Nanobody variants against a hydrogenase maturation protease

The target was a hydrogenase maturation protease from Pseudomonadota, or possibly one domain of it, and the binder was a 115-residue nanobody (VHH).

Target sequence: MDTAIICVGNALIPGDDLGHRVYEFLAGQAIPGGVVVIDGGLKGIDLLPLVEGRKRVVFVDAVAGFGPPGEVVILDRETAASGAGPYDHGAGLPYLLRLLPFVCETPVPECLVVGAEGPAHPSVVRATATASLEVAIHGCS

Starting binder sequence: QLQLVESGGGLVQAGGSMRLSCAASRNVFGFIMGWHRQAPGKQRELVAKIFVQDTDYADSVKGRFTISRDNTKNTVYLQMNSLKVEDTAVYYCAARALATKGTYWGQGTQVTVSS

Predicted structure:
Amino acid sequence: MDTAIICVGNALIPGDDLGHRVYEFLAGQAIPGGVVVIDGGLKGIDLLPLVEGRKRVVFVDAVAGFGPPGEVVILDRETAASGAGPYDHGAGLPYLLRLLPFVCETPVPECLVVGAEGPAHPSVVRATATASLEVAIHGCS
Amino acid sequence: QLQLVESGGGLVQAGGSMRLSCAASRNVFGFIMGWHRQAPGKQRELVAKIFVQDTDYADSVKGRFTISRDNTKNTVYLQMNSLKVEDTAVYYCAARALATKGTYWGQGTQVTVSS
Repeated sequence: MDTAIICVGNALIPGDDLGHRVYEFLAGQAIPGGVVVIDGGLKGIDLLPLVEGRKRVVFVDAVAGFGPPGEVVILDRETAASGAGPYDHGAGLPYLLRLLPFVCETPVPECLVVGAEGPAHPSVVRATATASLEVAIHGCS
Repeated sequence: QLQLVESGGGLVQAGGSMRLSCAASRNVFGFIMGWHRQAPGKQRELVAKIFVQDTDYADSVKGRFTISRDNTKNTVYLQMNSLKVEDTAVYYCAARALATKGTYWGQGTQVTVSS
């Protein structure tokens, strides 16, 4: 699969479970060919084998500081890597994104982060899933 | 809050071209971005919209207008070619987040097409 949607975050922490909720939502949907949806959980750097060799990776995660709660955003790698996540679960997603140019043995995939701040209400989960699929299919350029 | 500022409007001769810009005050990549227009005495109508790379156009402008975006500048564009007198209107930039009901609007920019 050339493209992956990797949902991350802590399913047990309210406000950090958006990725898990989106994973569950997408598991019930028909997924376009060439796209795989992965439950990334809290793997951190252990996500590297799931990232390497792909053309595009869309990470789904809770984010903060980009708009009001519930507002879905799409971030490029540079923007996502420069921020601190709203929840520090060790070497979080921004840390992985900063490491990719140094640790990938293949060209770094096009990486994007789709997310929202605040509670993962069903409408936010659906909107985040919709944006994630659109970006996975079409890219950001 | 999100602010949208349009620019690029003015007077243009029929058959001419013009490019409108809409600068957003913060990241709008995840928004449905659009251009609407309102001619005197008429209701505001959708002209073009873009979500990520998915575009849609009013029938009256298909083939003549192109919506695009530059996410590094938080800016959305409307390239208008083969302009007609009936394209004369105030053009408004709009932004709508997927999970919210509200729409953010710019102040508008006047486009006048003379024969």

The site on the target combined a helical face (including V124, A127, T130, A131, E134, V135 and H138), a strand from I74 to D76, the loop around E71, and the tail from G139 to S141. Numbering is sequential along each chain and follows no antibody scheme. All structures and outcomes here were predicted by a model, so experiments might show something different.

In the starting binder, CDR1 met the loop, strand and tail: R26 formed a salt bridge with target E71, F31 rested against the same glutamate, and F29 lay against target I74 and C140. In CDR2, F51 and V52 covered the helix around target E134, Q53 reached target H138, and D54 sat near target E134. In CDR3, A97, L98 and A99 touched target E71, A127 and V124, respectively. Framework N71 hydrogen-bonded to the backbone of target C140. Each trial was built on and compared with the incumbent, the best design up to that point.

Trial 1. With Q53K and D54S introduced into CDR2, binding was predicted to improve. Binder D54 had held a negative charge close to target E134, and serine replaced that pairing with a hydrogen bond. K53 kept the glutamine's contact and backbone hydrogen bond with target H138, extended along G139, C140 and S141, and bonded to the S141 backbone. Both relief of repulsion and better coverage of the tail could have helped, but the trial did not separate them. Both edits were carried forward.

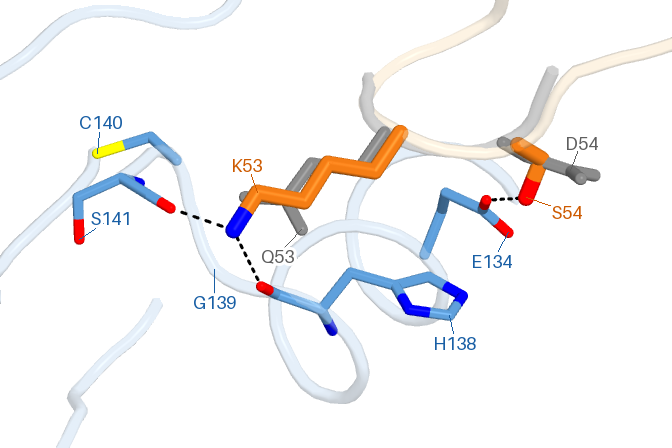
Q53K and D54S beside target E134, H138, G139, C140 and S141, with old side chains in gray, new ones in orange and target residues in blue. Throughout, dashed lines are the polar contacts of just the one model drawn; only those that persist from model to model count as bonds in the text.

Trial 2. The modelled interface after K53Y was plausibly less stable. Tyrosine lay along the same target stretch, H138 to S141, and still bonded to the S141 backbone, but it traded the backbone hydrogen bond at H138 for one at C140. The H138 bond or the lysine's positive charge may have mattered more than simply covering the tail. The incumbent kept K53.

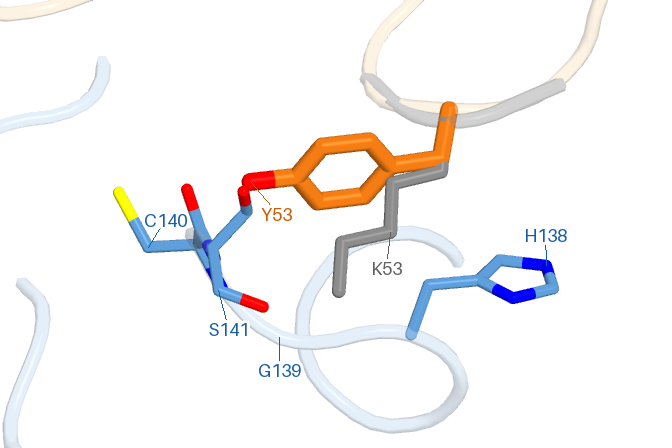
K53Y with target H138, G139, C140 and S141.

Trial 3. Next came N27L and G30I in CDR1, which hurt predicted binding badly. Binder N27 had hydrogen-bonded to the backbone of target I74, while G30 had only grazed V72 and I74. The variant could not be placed reliably on the target, so its contacts were unknown. A leucine side chain cannot make that hydrogen bond, and isoleucine adds bulk and restricts the backbone where glycine does neither. Either edit could have been responsible, and both were dropped.

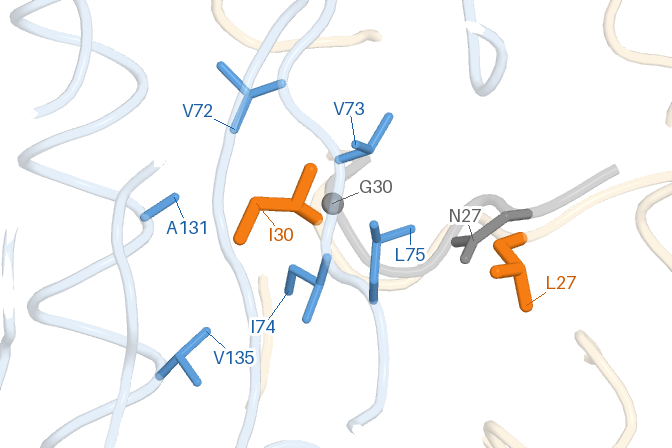
N27L and G30I with target V72 to L75, A131 and V135.

Trial 4. When F29R was introduced into CDR1, computed binding improved. Arginine preserved the phenylalanine's contacts with target I74 and C140 and added a salt bridge to D76. Its chemistry appeared to suit this strand, with a hydrocarbon stem for the nonpolar surface and a charged tip for the nearby acid. Binder K53 lost its contact and hydrogen bond with target S141, but the variant still became the incumbent.

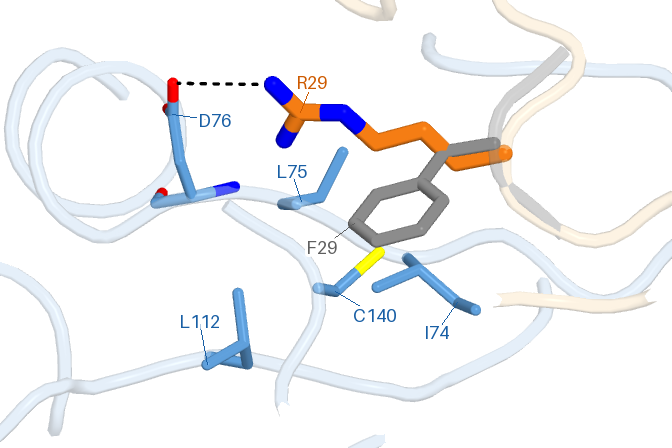
F29R with target I74, L75, D76, L112 and C140.

Trial 5. The interface after V52L in CDR2 was predicted to be far less stable. Leucine touched the same target residues as valine (E134, V135 and C140), but contacts shifted elsewhere. Binder S54 lost its hydrogen bond to E134, L98 moved from target A127 and T130 to A131, and A97 gained contact with target E71. The longer side chain probably disturbed how the binder sat along the helix, even though the substitution was chemically conservative. V52 was retained.

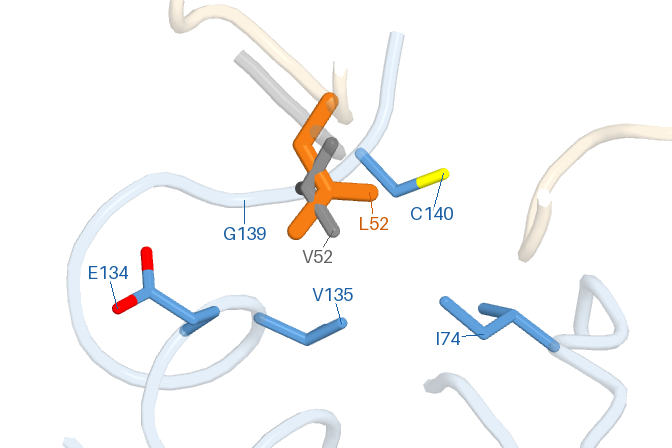
V52L with target I74, E134, V135, G139 and C140.

Trial 6. The edit here was R29Y, and it hurt predicted binding. Tyrosine stayed against target I74 and C140 and added a hydrogen bond to the C140 backbone, but the salt bridge with D76 was gone. New contacts from binder K53 to target S141 and from binder A97 to target E71 did not compensate. As with the comparison to phenylalanine, this suggested that the charge pair was worth more than an aromatic ring. The incumbent stood.

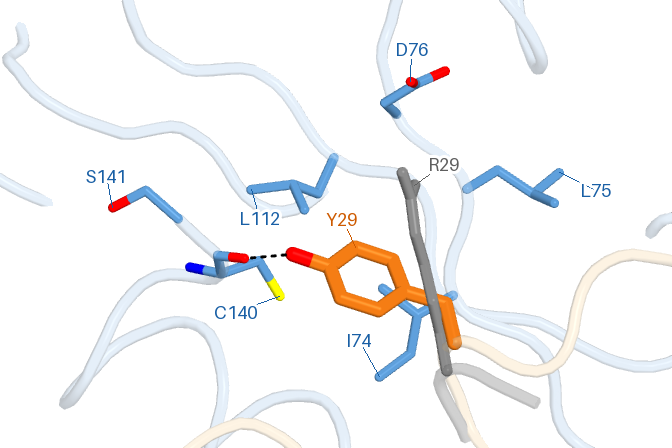
R29Y with target I74, L75, D76, L112, C140 and S141.

Trial 7. With K53V in the binder, binding was expected to weaken. Valine still touched target H138 but had no side-chain donor for the hydrogen bond that lysine made to its backbone. Losing that bond, the positive charge or both was the likely cost, and the edit was not kept.

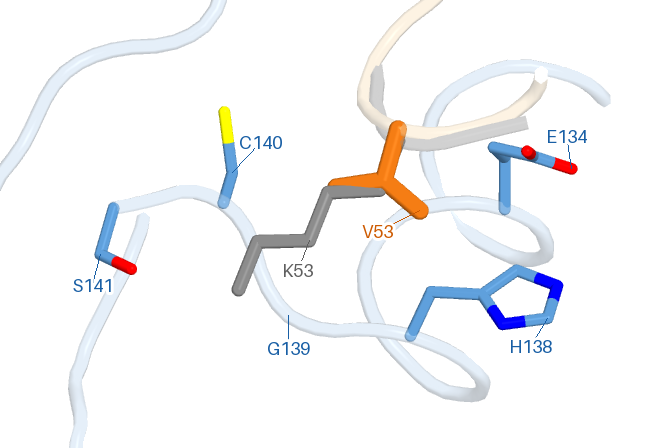
K53V with target E134 and H138 to S141.

Trial 8. After K53H, the computed interface was plausibly less stable. Histidine remained against target H138, but its hydrogen bond went to the backbone of G139 instead, and binder A97 picked up contact with target E71. Tyrosine, valine and histidine had all given up the H138 backbone bond, and none is reliably positive, so the bond and the charge both remained possible explanations. K53 stayed.

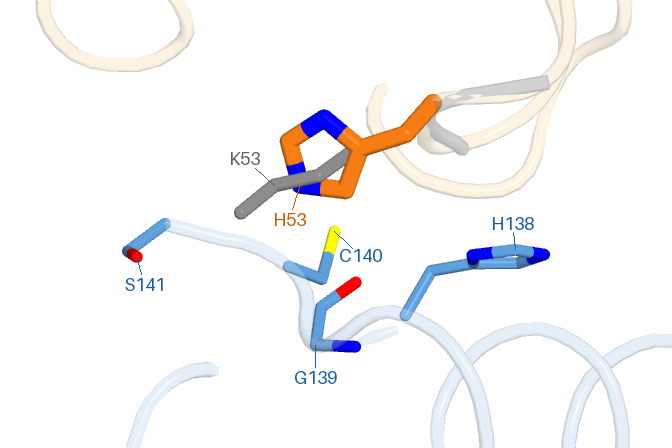
K53H with target H138, G139, C140 and S141.

Trial 9. This trial concerned G102E in CDR3, which helped predicted binding. Neither glycine nor glutamate held a steady contact with the target, so the contacts did not explain the gain. An effect on loop shape or overall charge was conceivable but untested. The variant became the incumbent.

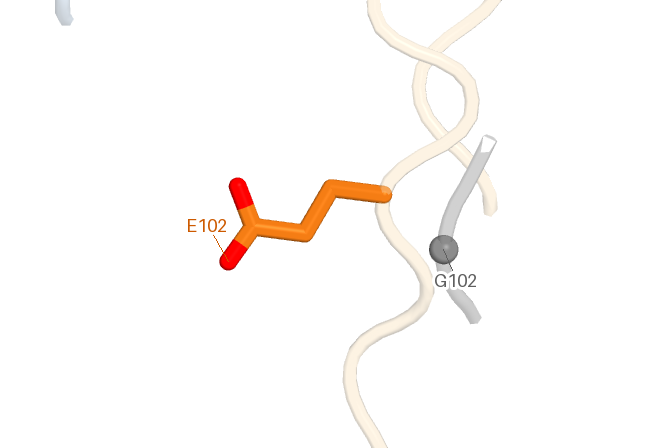
G102E, with no target residue close enough to be drawn.

Trial 10. Once F51L was introduced into CDR2, modelled binding weakened sharply. The phenylalanine ring had spanned target A131 and E134, whereas leucine reached only E134. Binder V52 also lost contact with target C140, and binder L98 with target T130. The small side chain of A131 probably left room on the helix that a broad ring filled and leucine could not. The incumbent kept F51.

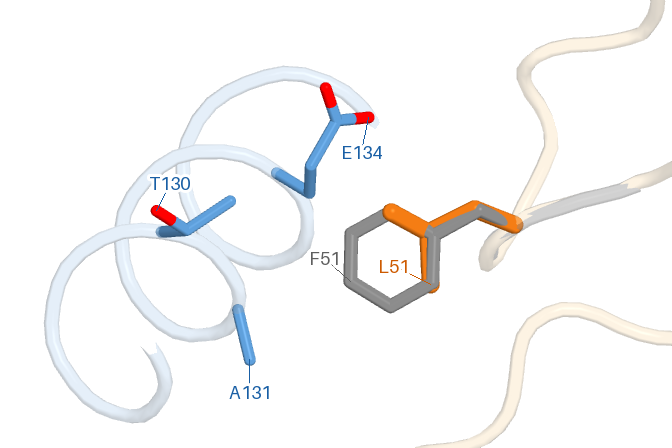
F51L with target T130, A131 and E134.

Trial 11. The predicted interface after N27E was plausibly less stable. The asparagine's hydrogen bond to the backbone of target I74 gave way to a glancing contact, and binder L98 lost touch with target T130. Glutamate is longer, negatively charged and lacks the amide's donor, any of which could have spoiled the fit to the strand. N27 was retained.

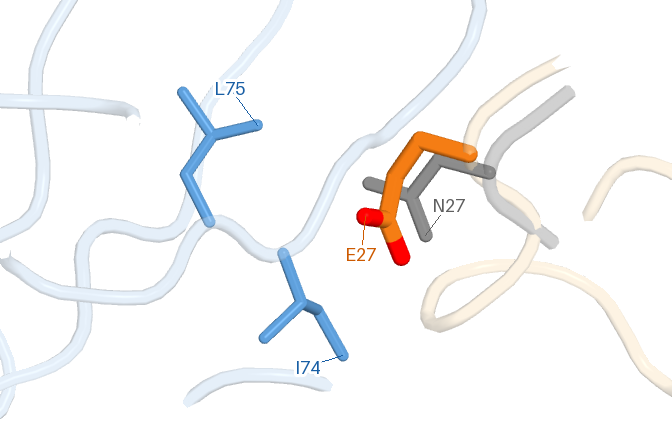
N27E with target I74 and L75.

Trial 12. R29Y and F31N came as a pair, and together they hurt computed binding. Y29 again exchanged the salt bridge with target D76 for a hydrogen bond to the C140 backbone, and N31 only brushed target E71, where phenylalanine had rested. Binder R26 gained contact with target G67 and P68, and A97 with E71, while binder V52 lost C140. Because R29Y had been unfavorable alone, the effect of F31N remained unclear. Neither edit was carried forward.

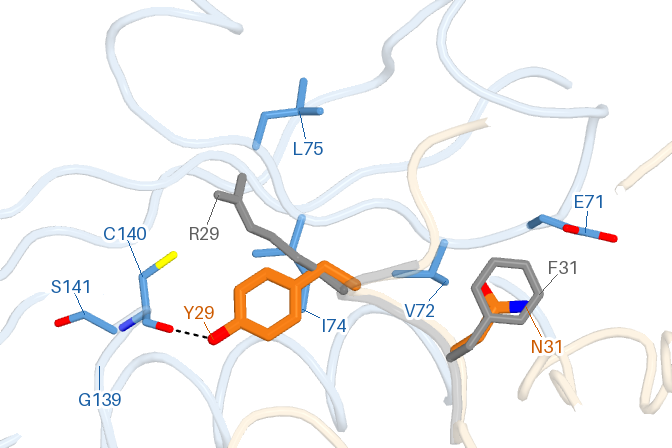
R29Y and F31N with target E71, V72, I74, L75 and G139 to S141.

Trial 13. With V52L and the CDR3 edit Y104H, binding was predicted to weaken greatly. L52 kept the valine's target neighbors, but once more binder S54 lost its bond to target E134 and L98 left target A127 and T130. Binder Y104 had only skimmed target E71, and histidine made no lasting contact. The resemblance to trial 5 pointed to V52L as the main cause, and the incumbent was unchanged.

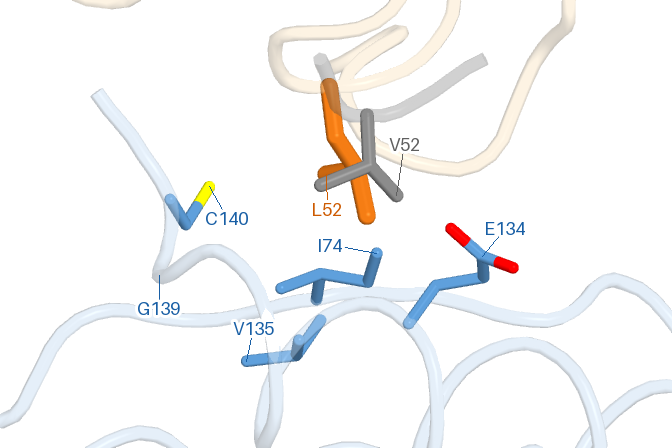
V52L with target I74, E134, V135, G139 and C140.

Trial 14. The modelled interface after R96I and A97N in CDR3 was plausibly about as stable as before. Neither position had a steady target contact in the incumbent. I96 made none either, and N97 only lightly touched target G70 and E71. Their peripheral location probably explained why the pair was tolerated. The incumbent remained in place.

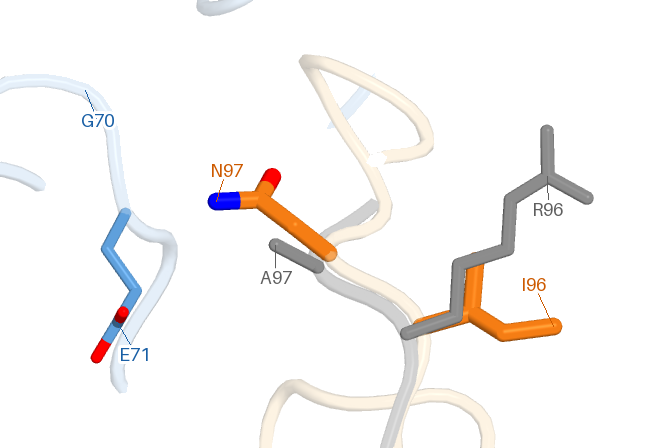
R96I and A97N with target G70 and E71.

Trial 15. The edit was R29H, and it hurt predicted binding. Histidine kept the contacts with target I74 and C140 and hydrogen-bonded to the I74 backbone, but made no salt bridge with D76. Binder K53 gained contact with target C140 as V52 lost it. As with tyrosine, a backbone hydrogen bond seemed a poor substitute for the charge pair. R29 was kept.

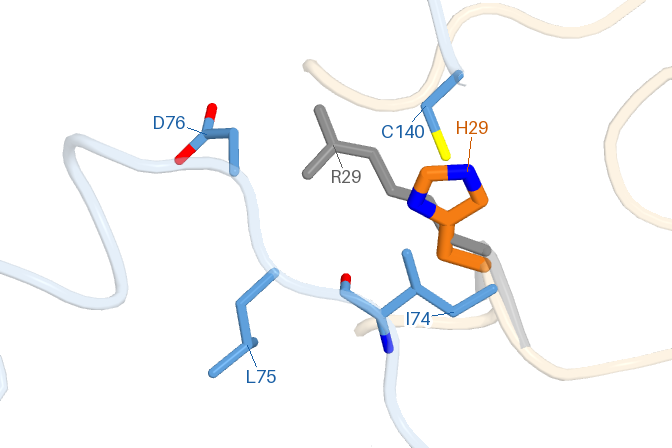
R29H with target I74, L75, D76 and C140.

The best design overall was the incumbent from trial 9, carrying F29R, Q53K, D54S and G102E. It ranked far above the start in predicted binding, and its interface was modelled with confidence.

Final binder sequence: QLQLVESGGGLVQAGGSMRLSCAASRNVRGFIMGWHRQAPGKQRELVAKIFVKSTDYADSVKGRFTISRDNTKNTVYLQMNSLKVEDTAVYYCAARALATKETYWGQGTQVTVSS

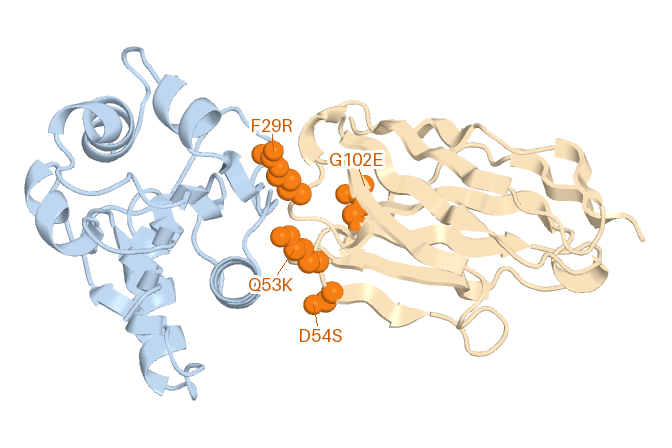
The whole final complex, with the target in pale blue, the binder in pale orange and the side chains that differ from the start as orange spheres.

Along the target helix, the predictions favored a close steric fit: an aromatic ring at binder position 51 over target A131 and E134, and a compact valine at 52 against E134, V135 and C140. Leucine at either position carried a large penalty. Binder L98 and A99 extended this contact toward target V124, while R26 and F31 held target E71, although none of these was edited alone.

Around that core, the predictions favored specific polar partners: arginine at binder position 29 to cross target I74 and pair with D76, asparagine at 27 for the I74 backbone, and lysine at 53 for the H138 backbone. A small, neutral hydrogen-bonding residue at 54 appeared to suit target E134, though it was introduced only alongside K53, and glutamate at 102 was favored without an evident contact. The changes to avoid were extra bulk at 52, loss of the ring at 51, glutamate at 27, the combination of N27L and G30I, and neutral replacements for R29 or K53, even those offering a new backbone hydrogen bond.